The binder in this case covers a patch of an LPXTG cell wall anchor domain-containing protein where several strands, a short helical turn and the surrounding loops meet. The surface mixes aromatic side chains with exposed backbone and scattered charges. All structures and effects described here are computed, with each predicted complex judged at its interface, and none is measured.

Target sequence: MRSSRGTPLAARAALAVTASAALTLGLATSASAASSTRTVTDGGTTYNLSLTSPATATAAGQVITVSGSGYNTGQGIYVGLCVVDGEQGANKPTPCLGGQDEDGSTGASHWVNNTFGGLFANSSKFGTGGTFSVRIYVKATLEDGSVCGQTVECAVVTRADHFDSADRKYDVHVPIAFQ

Starting minibinder, 64 residues: MKNLPDEFEFEGLTYVLKERIEDPEEGTILIYDAKDKDGNIVDEDAAALFYDKDFGSFFSLIIK

Structure prediction before any mutation:
Amino acid sequence: MRSSRGTPLAARAALAVTASAALTLGLATSASAASSTRTVTDGGTTYNLSLTSPATATAAGQVITVSGSGYNTGQGIYVGLCVVDGEQGANKPTPCLGGQDEDGSTGASHWVNNTFGGLFANSSKFGTGGTFSVRIYVKATLEDGSVCGQTVECAVVTRADHFDSADRKYDVHVPIAFQ
Amino acid sequence: MKNLPDEFEFEGLTYVLKERIEDPEEGTILIYDAKDKDGNIVDEDAAALFYDKDFGSFFSLIIK
Repeated sequence: MRSSRGTPLAARAALAVTASAALTLGLATSASAASSTRTVTDGGTTYNLSLTSPATATAAGQVITVSGSGYNTGQGIYVGLCVVDGEQGANKPTPCLGGQDEDGSTGASHWVNNTFGGLFANSSKFGTGGTFSVRIYVKATLEDGSVCGQTVECAVVTRADHFDSADRKYDVHVPIAFQ
Repeated sequence: MKNLPDEFEFEGLTYVLKERIEDPEEGTILIYDAKDKDGNIVDEDAAALFYDKDFGSFFSLIIK
């Protein structure tokens, strides 16, 4: 099985031109962005982490764009929708929607890592200034029946990747409300 | 309960599990060798799967 089993989204699909041209600017402003920041020190270097995603998403499911800046490019991170408990860095965000997307085909998670990004599906490297802009799938109901914003608190998060999963320094939580 | 294969077929080769590395922090790495139809290993460390219980799988063939 190859990492490129997903179809390239760059199939700029002839559809790019279709209906959207008729529904111009006003509809694009229905959702606001939310941002969260965190200042952390690692190895004597200070990082001013910033993470941004839409403030709301469709409860039945939606692809959203998540962007970040100021990250340590030497520290790989996962991006996804997770249950959170307390402030950023207090408790590991878990469970996450990506756990039920076991083969990654829904795109519920993205991995940003300067060593491995781009070698695997749903992965990429950091850009200049510790930046990224990635797309993930989110929805309100998790596999165990928990509902974000009703039975559990959820956020769009970054979290240190598999190699440093106990490290809470890079946890950033952006609130998201499902409608 | 994990759907992590011990073997799989891809492009005429059989990828067989060589190494399973359990990360005590809830991760699993699987490394596979590739065998041809006669059972000969034709590529060692030919594929990797990184599995995280919260973020799912990240799979790649390893290019050398």

The starting model relies mainly on the binder's fourth and fifth strands and the loop between them. Binder Asp54 forms a salt bridge with target Arg159, Phe55 lies among target Tyr78, Val79, Cys82 and Cys96, and Phe58 rests against target Trp111 and Phe120. Each variant is made from, and compared with, the best design so far, called the parent. Mutations always refer to the binder.

Glu26Arg reverses a charge on the third strand, where the glutamate forms a salt bridge with target Lys92. The variant is predicted to bind more tightly and becomes the parent. Arg26 lies against target Phe163, while binder Phe58 gains contact with target Asn122 and binder Ile29 leaves target His162. Arginine's long, flat-ended side chain suits an aromatic neighbor, which may be worth more than an exposed ion pair.

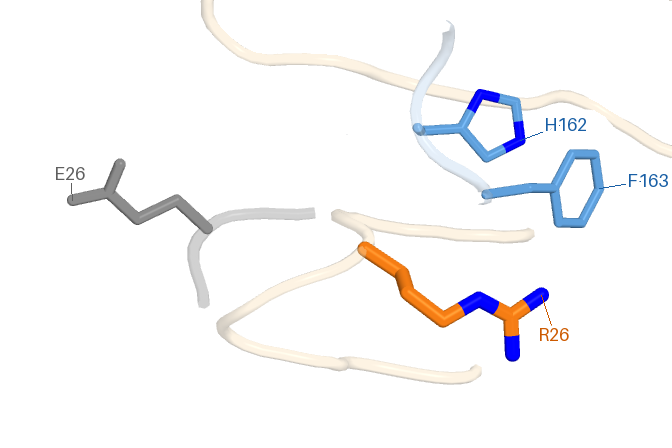
Glu26Arg near target His162 and Phe163, with the old binder laid onto the new pose (old side chain gray, new one orange, target residues blue). Dashes in these pictures mark polar contacts in a single prediction; only those that persist from model to model count as bonds in the text.

Lys37Glu/Phe50Leu/Phe59Leu alters a loop lysine with no steady target contact and both of the main interface strands. In the parent, Phe50 touches target Trp111, Phe116, His162 and Phe163, and Phe59 touches target Phe120. This combination is expected to be a much stronger binder, and all three mutations are carried forward.

Glu37 likewise makes no lasting contact. Leu50 keeps Trp111 and His162, and Leu59 forms a backbone hydrogen bond with target Ala121. Elsewhere, binder Ser57 pairs with the backbone of target Asp101, and Asn3 and Leu4 engage target Glu102. Binder Glu25 loses a hydrogen bond to target Ser165, and Asp52 its salt bridge to target Arg159. Smaller side chains may let the binder settle closer, but no single mutation can be credited.

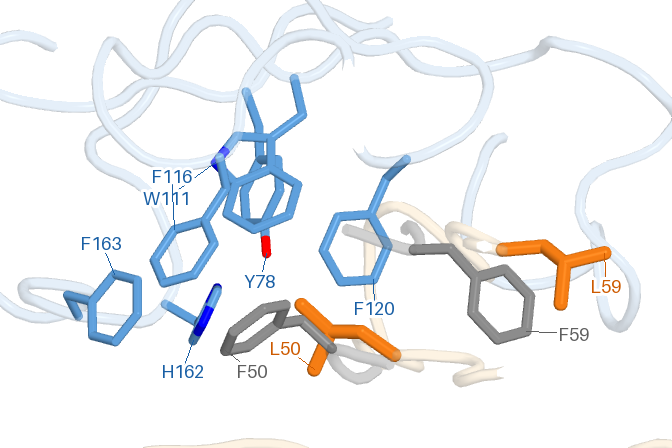
Phe50Leu and Phe59Leu with target Tyr78, Trp111, Phe116, Phe120, His162 and Phe163.

Glu25Thr shortens a loop residue that only grazes target His162 and Ser165. The variant comes out far behind in the prediction, and the binder can no longer be placed reliably. Such slight contacts do not explain the loss.

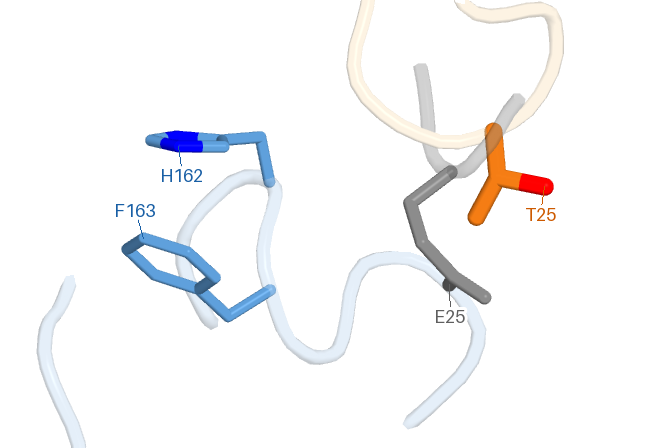
Glu25Thr laid onto the parent's pose, near target His162 and Phe163.

In Asp52Phe, an aromatic ring replaces a fourth-strand aspartate that leans against target Tyr78. The mutation is predicted to impair binding severely, leaving the complex without a dependable geometry. Although phenylalanine beside tyrosine is often favorable, there may be too little room here, or the carboxylate may support the adjacent binder loop.

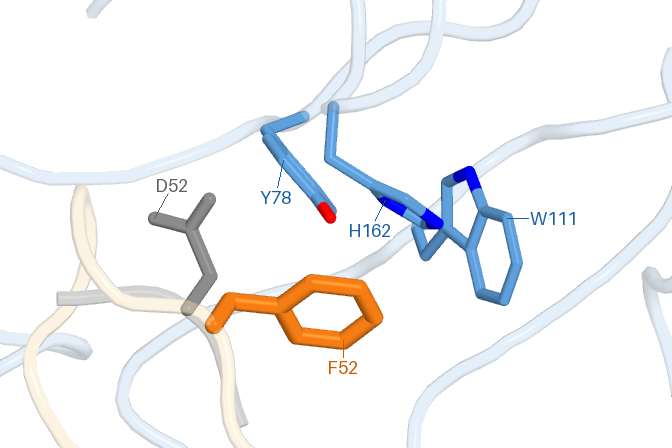
Asp52Phe with target Tyr78, Trp111 and His162.

Ser60Arg concerns the fifth strand, where the serine hydrogen-bonds to the backbone of target Leu119 and touches Phe120. It is predicted to boost binding and is retained in the new parent. Arg60 gives up the hydrogen bond and lies against both Leu119 and Phe120. As at position 26, a polar interaction is traded for contact with nonpolar surface, which arginine can probably cover while keeping its charge in water.

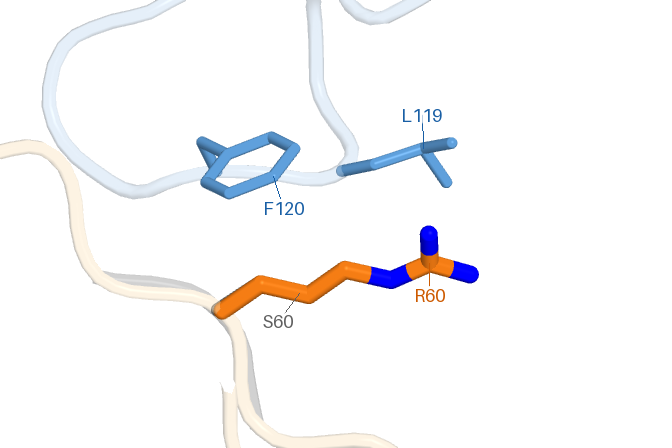
Ser60Arg beside target Leu119 and Phe120.

Leu50Met puts an unbranched side chain in place of the leucine that contacts target Trp111 and His162. The result is expected to be a far weaker binder. Met50 keeps His162 and reaches Phe163 but loses Trp111. Binder Lys2 and Asn3 also lose contacts with target Glu102, and Lys2 its salt bridge to Glu143. Hydrophobicity alone seems insufficient at position 50, where shape may influence how the whole binder sits.

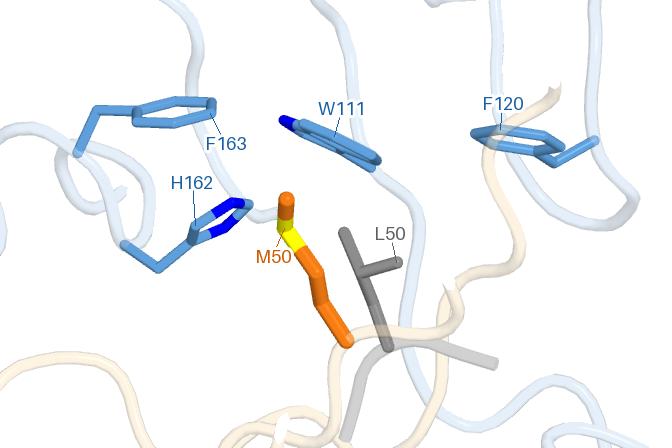
Leu50Met among target Trp111, Phe120, His162 and Phe163.

Lys2Arg exchanges one basic residue for another. The lysine hydrogen-bonds to the backbone of target Gly99, touches Glu102 and forms a salt bridge with Glu143. Predicted binding is essentially unchanged, so the parent stays. Arg2 preserves these interactions and adds a salt bridge to Glu102. Either residue appears to satisfy this acidic site, perhaps because another exposed ion pair adds little.

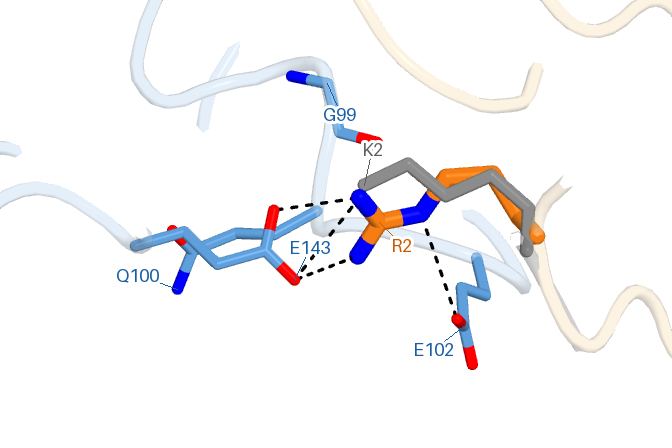
Lys2Arg with target Gly99, Gln100, Glu102 and Glu143.

Lys2Arg/Phe55Ile/Arg60Asn combines that exchange with two on the fifth strand. Phe55 contacts target Tyr78, Val79, Cys82, Cys96, Ser109 and Arg159, while Arg60 covers Leu119 and Phe120. The variant is predicted to bind much more weakly, and its position on the target is uncertain. Since Lys2Arg is neutral alone, suspicion falls on the other two. Isoleucine may underfill the phenylalanine's pocket, though its effect cannot be separated from that of Asn60.

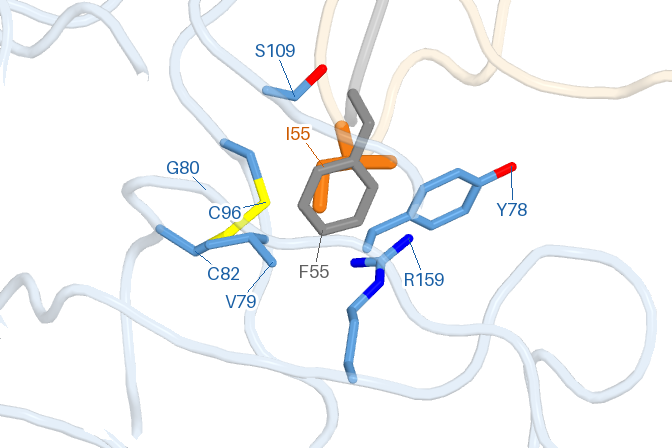
Phe55Ile with target Tyr78, Val79, Gly80, Cys82, Cys96, Ser109 and Arg159.

Glu25Lys/Lys53Leu/Phe55Leu changes the same pocket residue along with two loop residues, Glu25 brushing target Ser165 and Lys53 brushing target Gly99. Together they are predicted to diminish binding sharply, and no trustworthy complex emerges. Losing the ring is again a plausible cause. Position 25, however, has already proved sensitive, and position 53 is not examined alone.

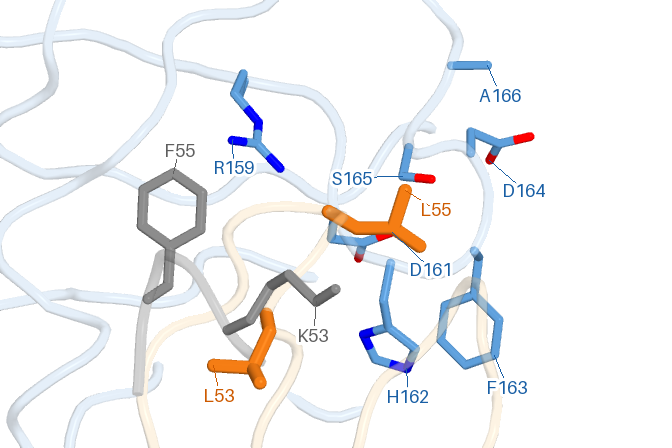
Phe55Leu and Lys53Leu in the variant laid onto the parent's pose, with target Arg159 and the stretch from Asp161 to Ala166.

Ala48Leu/Leu50Ile/Arg60Asn reworks the side facing the target's aromatic patch. Ala48 just reaches target Phe120, Leu50 meets Trp111 and His162, and Arg60 meets Leu119 and Phe120. The prediction puts this variant well behind the parent, by a large margin. Leu48 and Ile50 both now press against Phe120, the old partners of positions 50 and 60 remain, and binder Phe58 loses target Ser109. Crowding around Phe120 could be responsible, but the contacts do not single out a mutation.

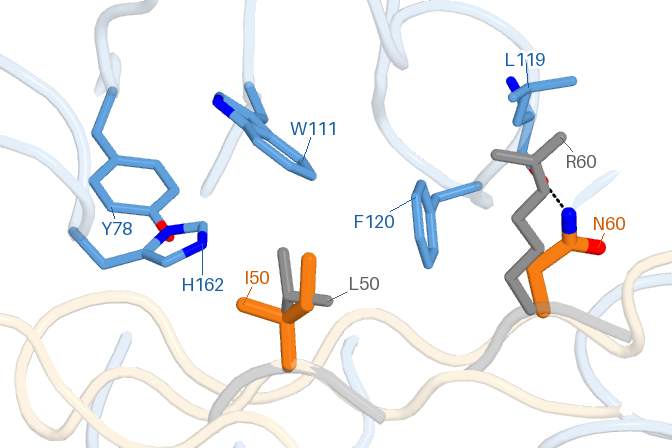
Leu50Ile and Arg60Asn with target Tyr78, Trp111, Leu119, Phe120 and His162, the old binder laid onto the new pose.

Leu50Ile alone moves the branch point of the side chain lying against target Trp111 and His162. It is predicted to impair binding, though less than the triple mutation does. Ile50 keeps both partners and adds Phe120, and binder Lys53 gains a hydrogen bond to target Thr94. More contact evidently need not mean a better fit, and as with methionine, leucine's particular shape seems preferred. The comparison also suggests that Ala48Leu, Arg60Asn or both carry a further cost.

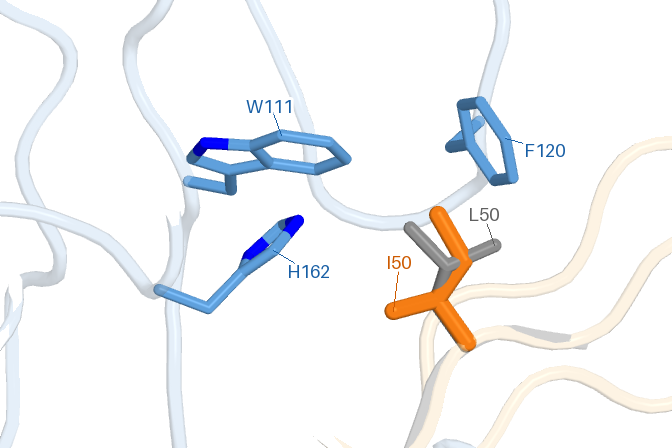
Leu50Ile with target Trp111, Phe120 and His162.

Leu4Tyr/Lys53Asp/Gly56Tyr alters residues along the target's Gly98 to Glu102 segment. Leu4 rests on Glu102, Lys53 skims Gly99, and Gly56 forms a backbone hydrogen bond with Gly98. The variant is expected to be a much weaker binder, with no reliable docking arrangement. Either new ring could obstruct a close approach, and the aspartate brings negative charge toward an acidic region.

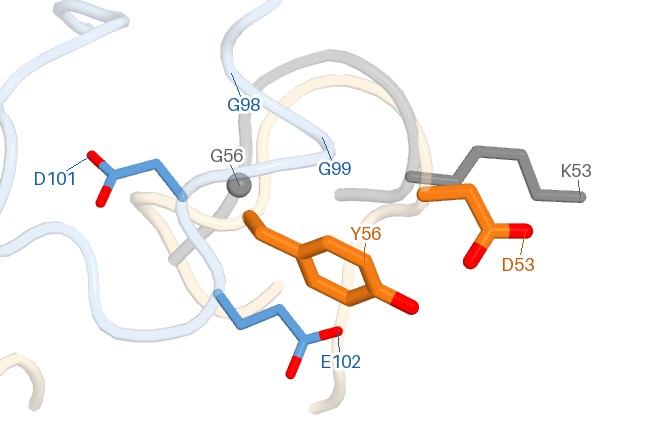
Gly56Tyr and Lys53Asp beside target Gly98, Gly99, Asp101 and Glu102.

Leu4Tyr by itself enlarges the residue resting on target Glu102. It too comes out far behind in the prediction, with the binder's placement in doubt. This mutation could therefore account for the preceding result unaided. The ring may disturb the binder's N-terminal segment or its fit against Glu102.

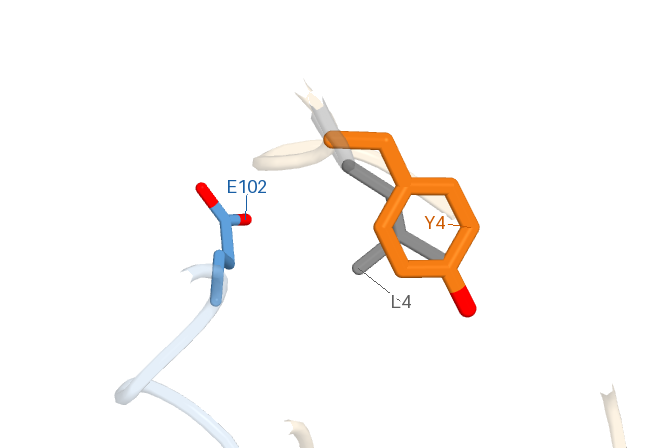
Leu4Tyr laid onto the parent's pose, beside target Glu102.

Gly56Lys adds a side chain where the binder's backbone bonds to that of target Gly98. Binding is predicted to be far weaker, and the model finds no convincing complex. Nearby target Asp101 and Glu102 might seem to invite a lysine. The close backbone approach, or the turn itself, probably requires glycine, a reading that also fits the variant containing Tyr56.

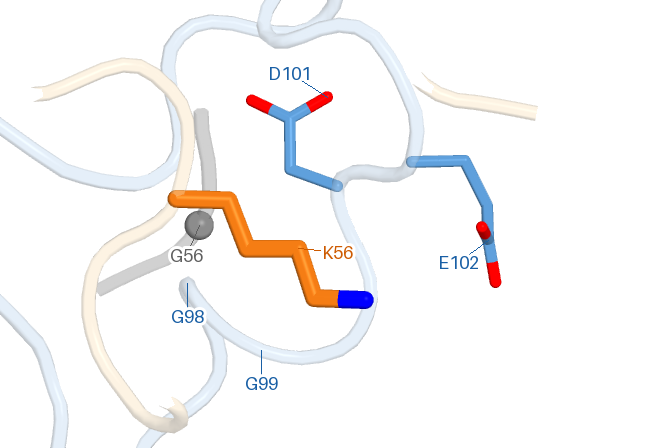
Gly56Lys with target Gly98, Gly99, Asp101 and Glu102.

Glu25Ile/Ser57Gly/Arg60Tyr replaces the glutamate near target Ser165, the arginine over Leu119 and Phe120, and a serine that hydrogen-bonds to the backbones of target Asp101 and Glu102 and touches Asp103. The set is predicted to diminish binding greatly, and the mode of binding is unresolved. Glycine would remove the serine hydroxyl and could loosen the strand, but either of the other mutations may contribute.

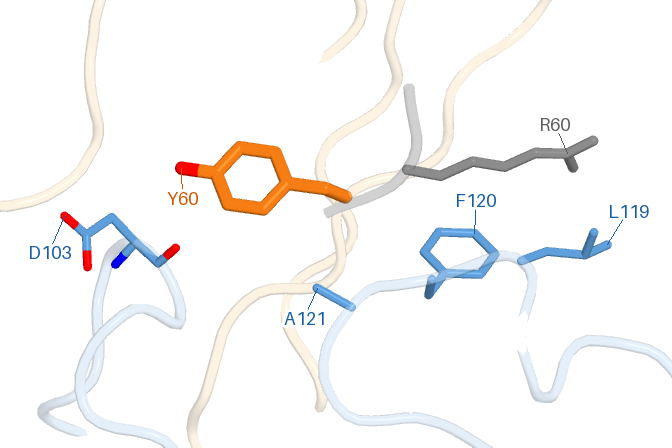
Arg60Tyr in the variant laid onto the parent's pose, with target Asp103, Leu119, Phe120 and Ala121.

The best design overall is Glu26Arg/Lys37Glu/Phe50Leu/Phe59Leu/Ser60Arg. It is predicted to bind much more tightly than the starting design, through a confidently modelled interface.

Final sequence: MKNLPDEFEFEGLTYVLKERIEDPERGTILIYDAKDEDGNIVDEDAAALLYDKDFGSFLRLIIK

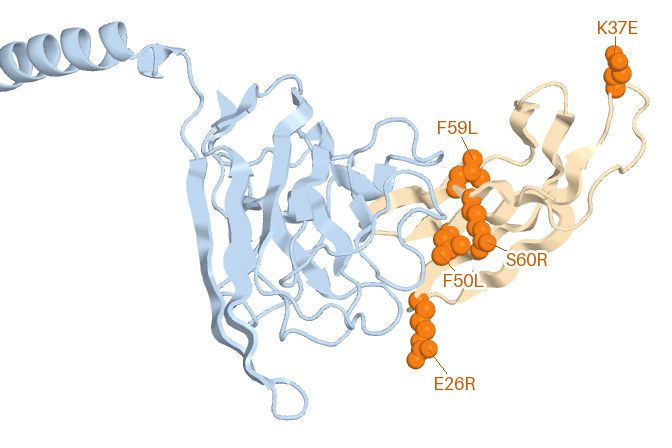
The final complex, with the target pale blue, the binder pale orange and the side chains that differ from the start as orange spheres.

For this target, the predictions favor a binder whose positions 54 to 60 follow the exposed backbone closely. Asp54 pairs with target Arg159, Phe55 fills the pocket by Tyr78 and the cysteines, Gly56 and Ser57 bond along Gly98 to Glu102, Phe58 meets Trp111 and Phe120, and the backbone of Leu59 bonds to Ala121. Of these, Gly56 has the most direct support, since the others are either unchanged or altered only in combination. Around this core, the models prefer leucine at 50 against Trp111 and His162, arginine at 26 and 60, and either lysine or arginine at 2 near Glu102 and Glu143. They disfavor aromatic bulk at 4 and 52, a large side chain at 56, methionine or isoleucine at 50, and replacement of Glu25, despite how little of the target it touches.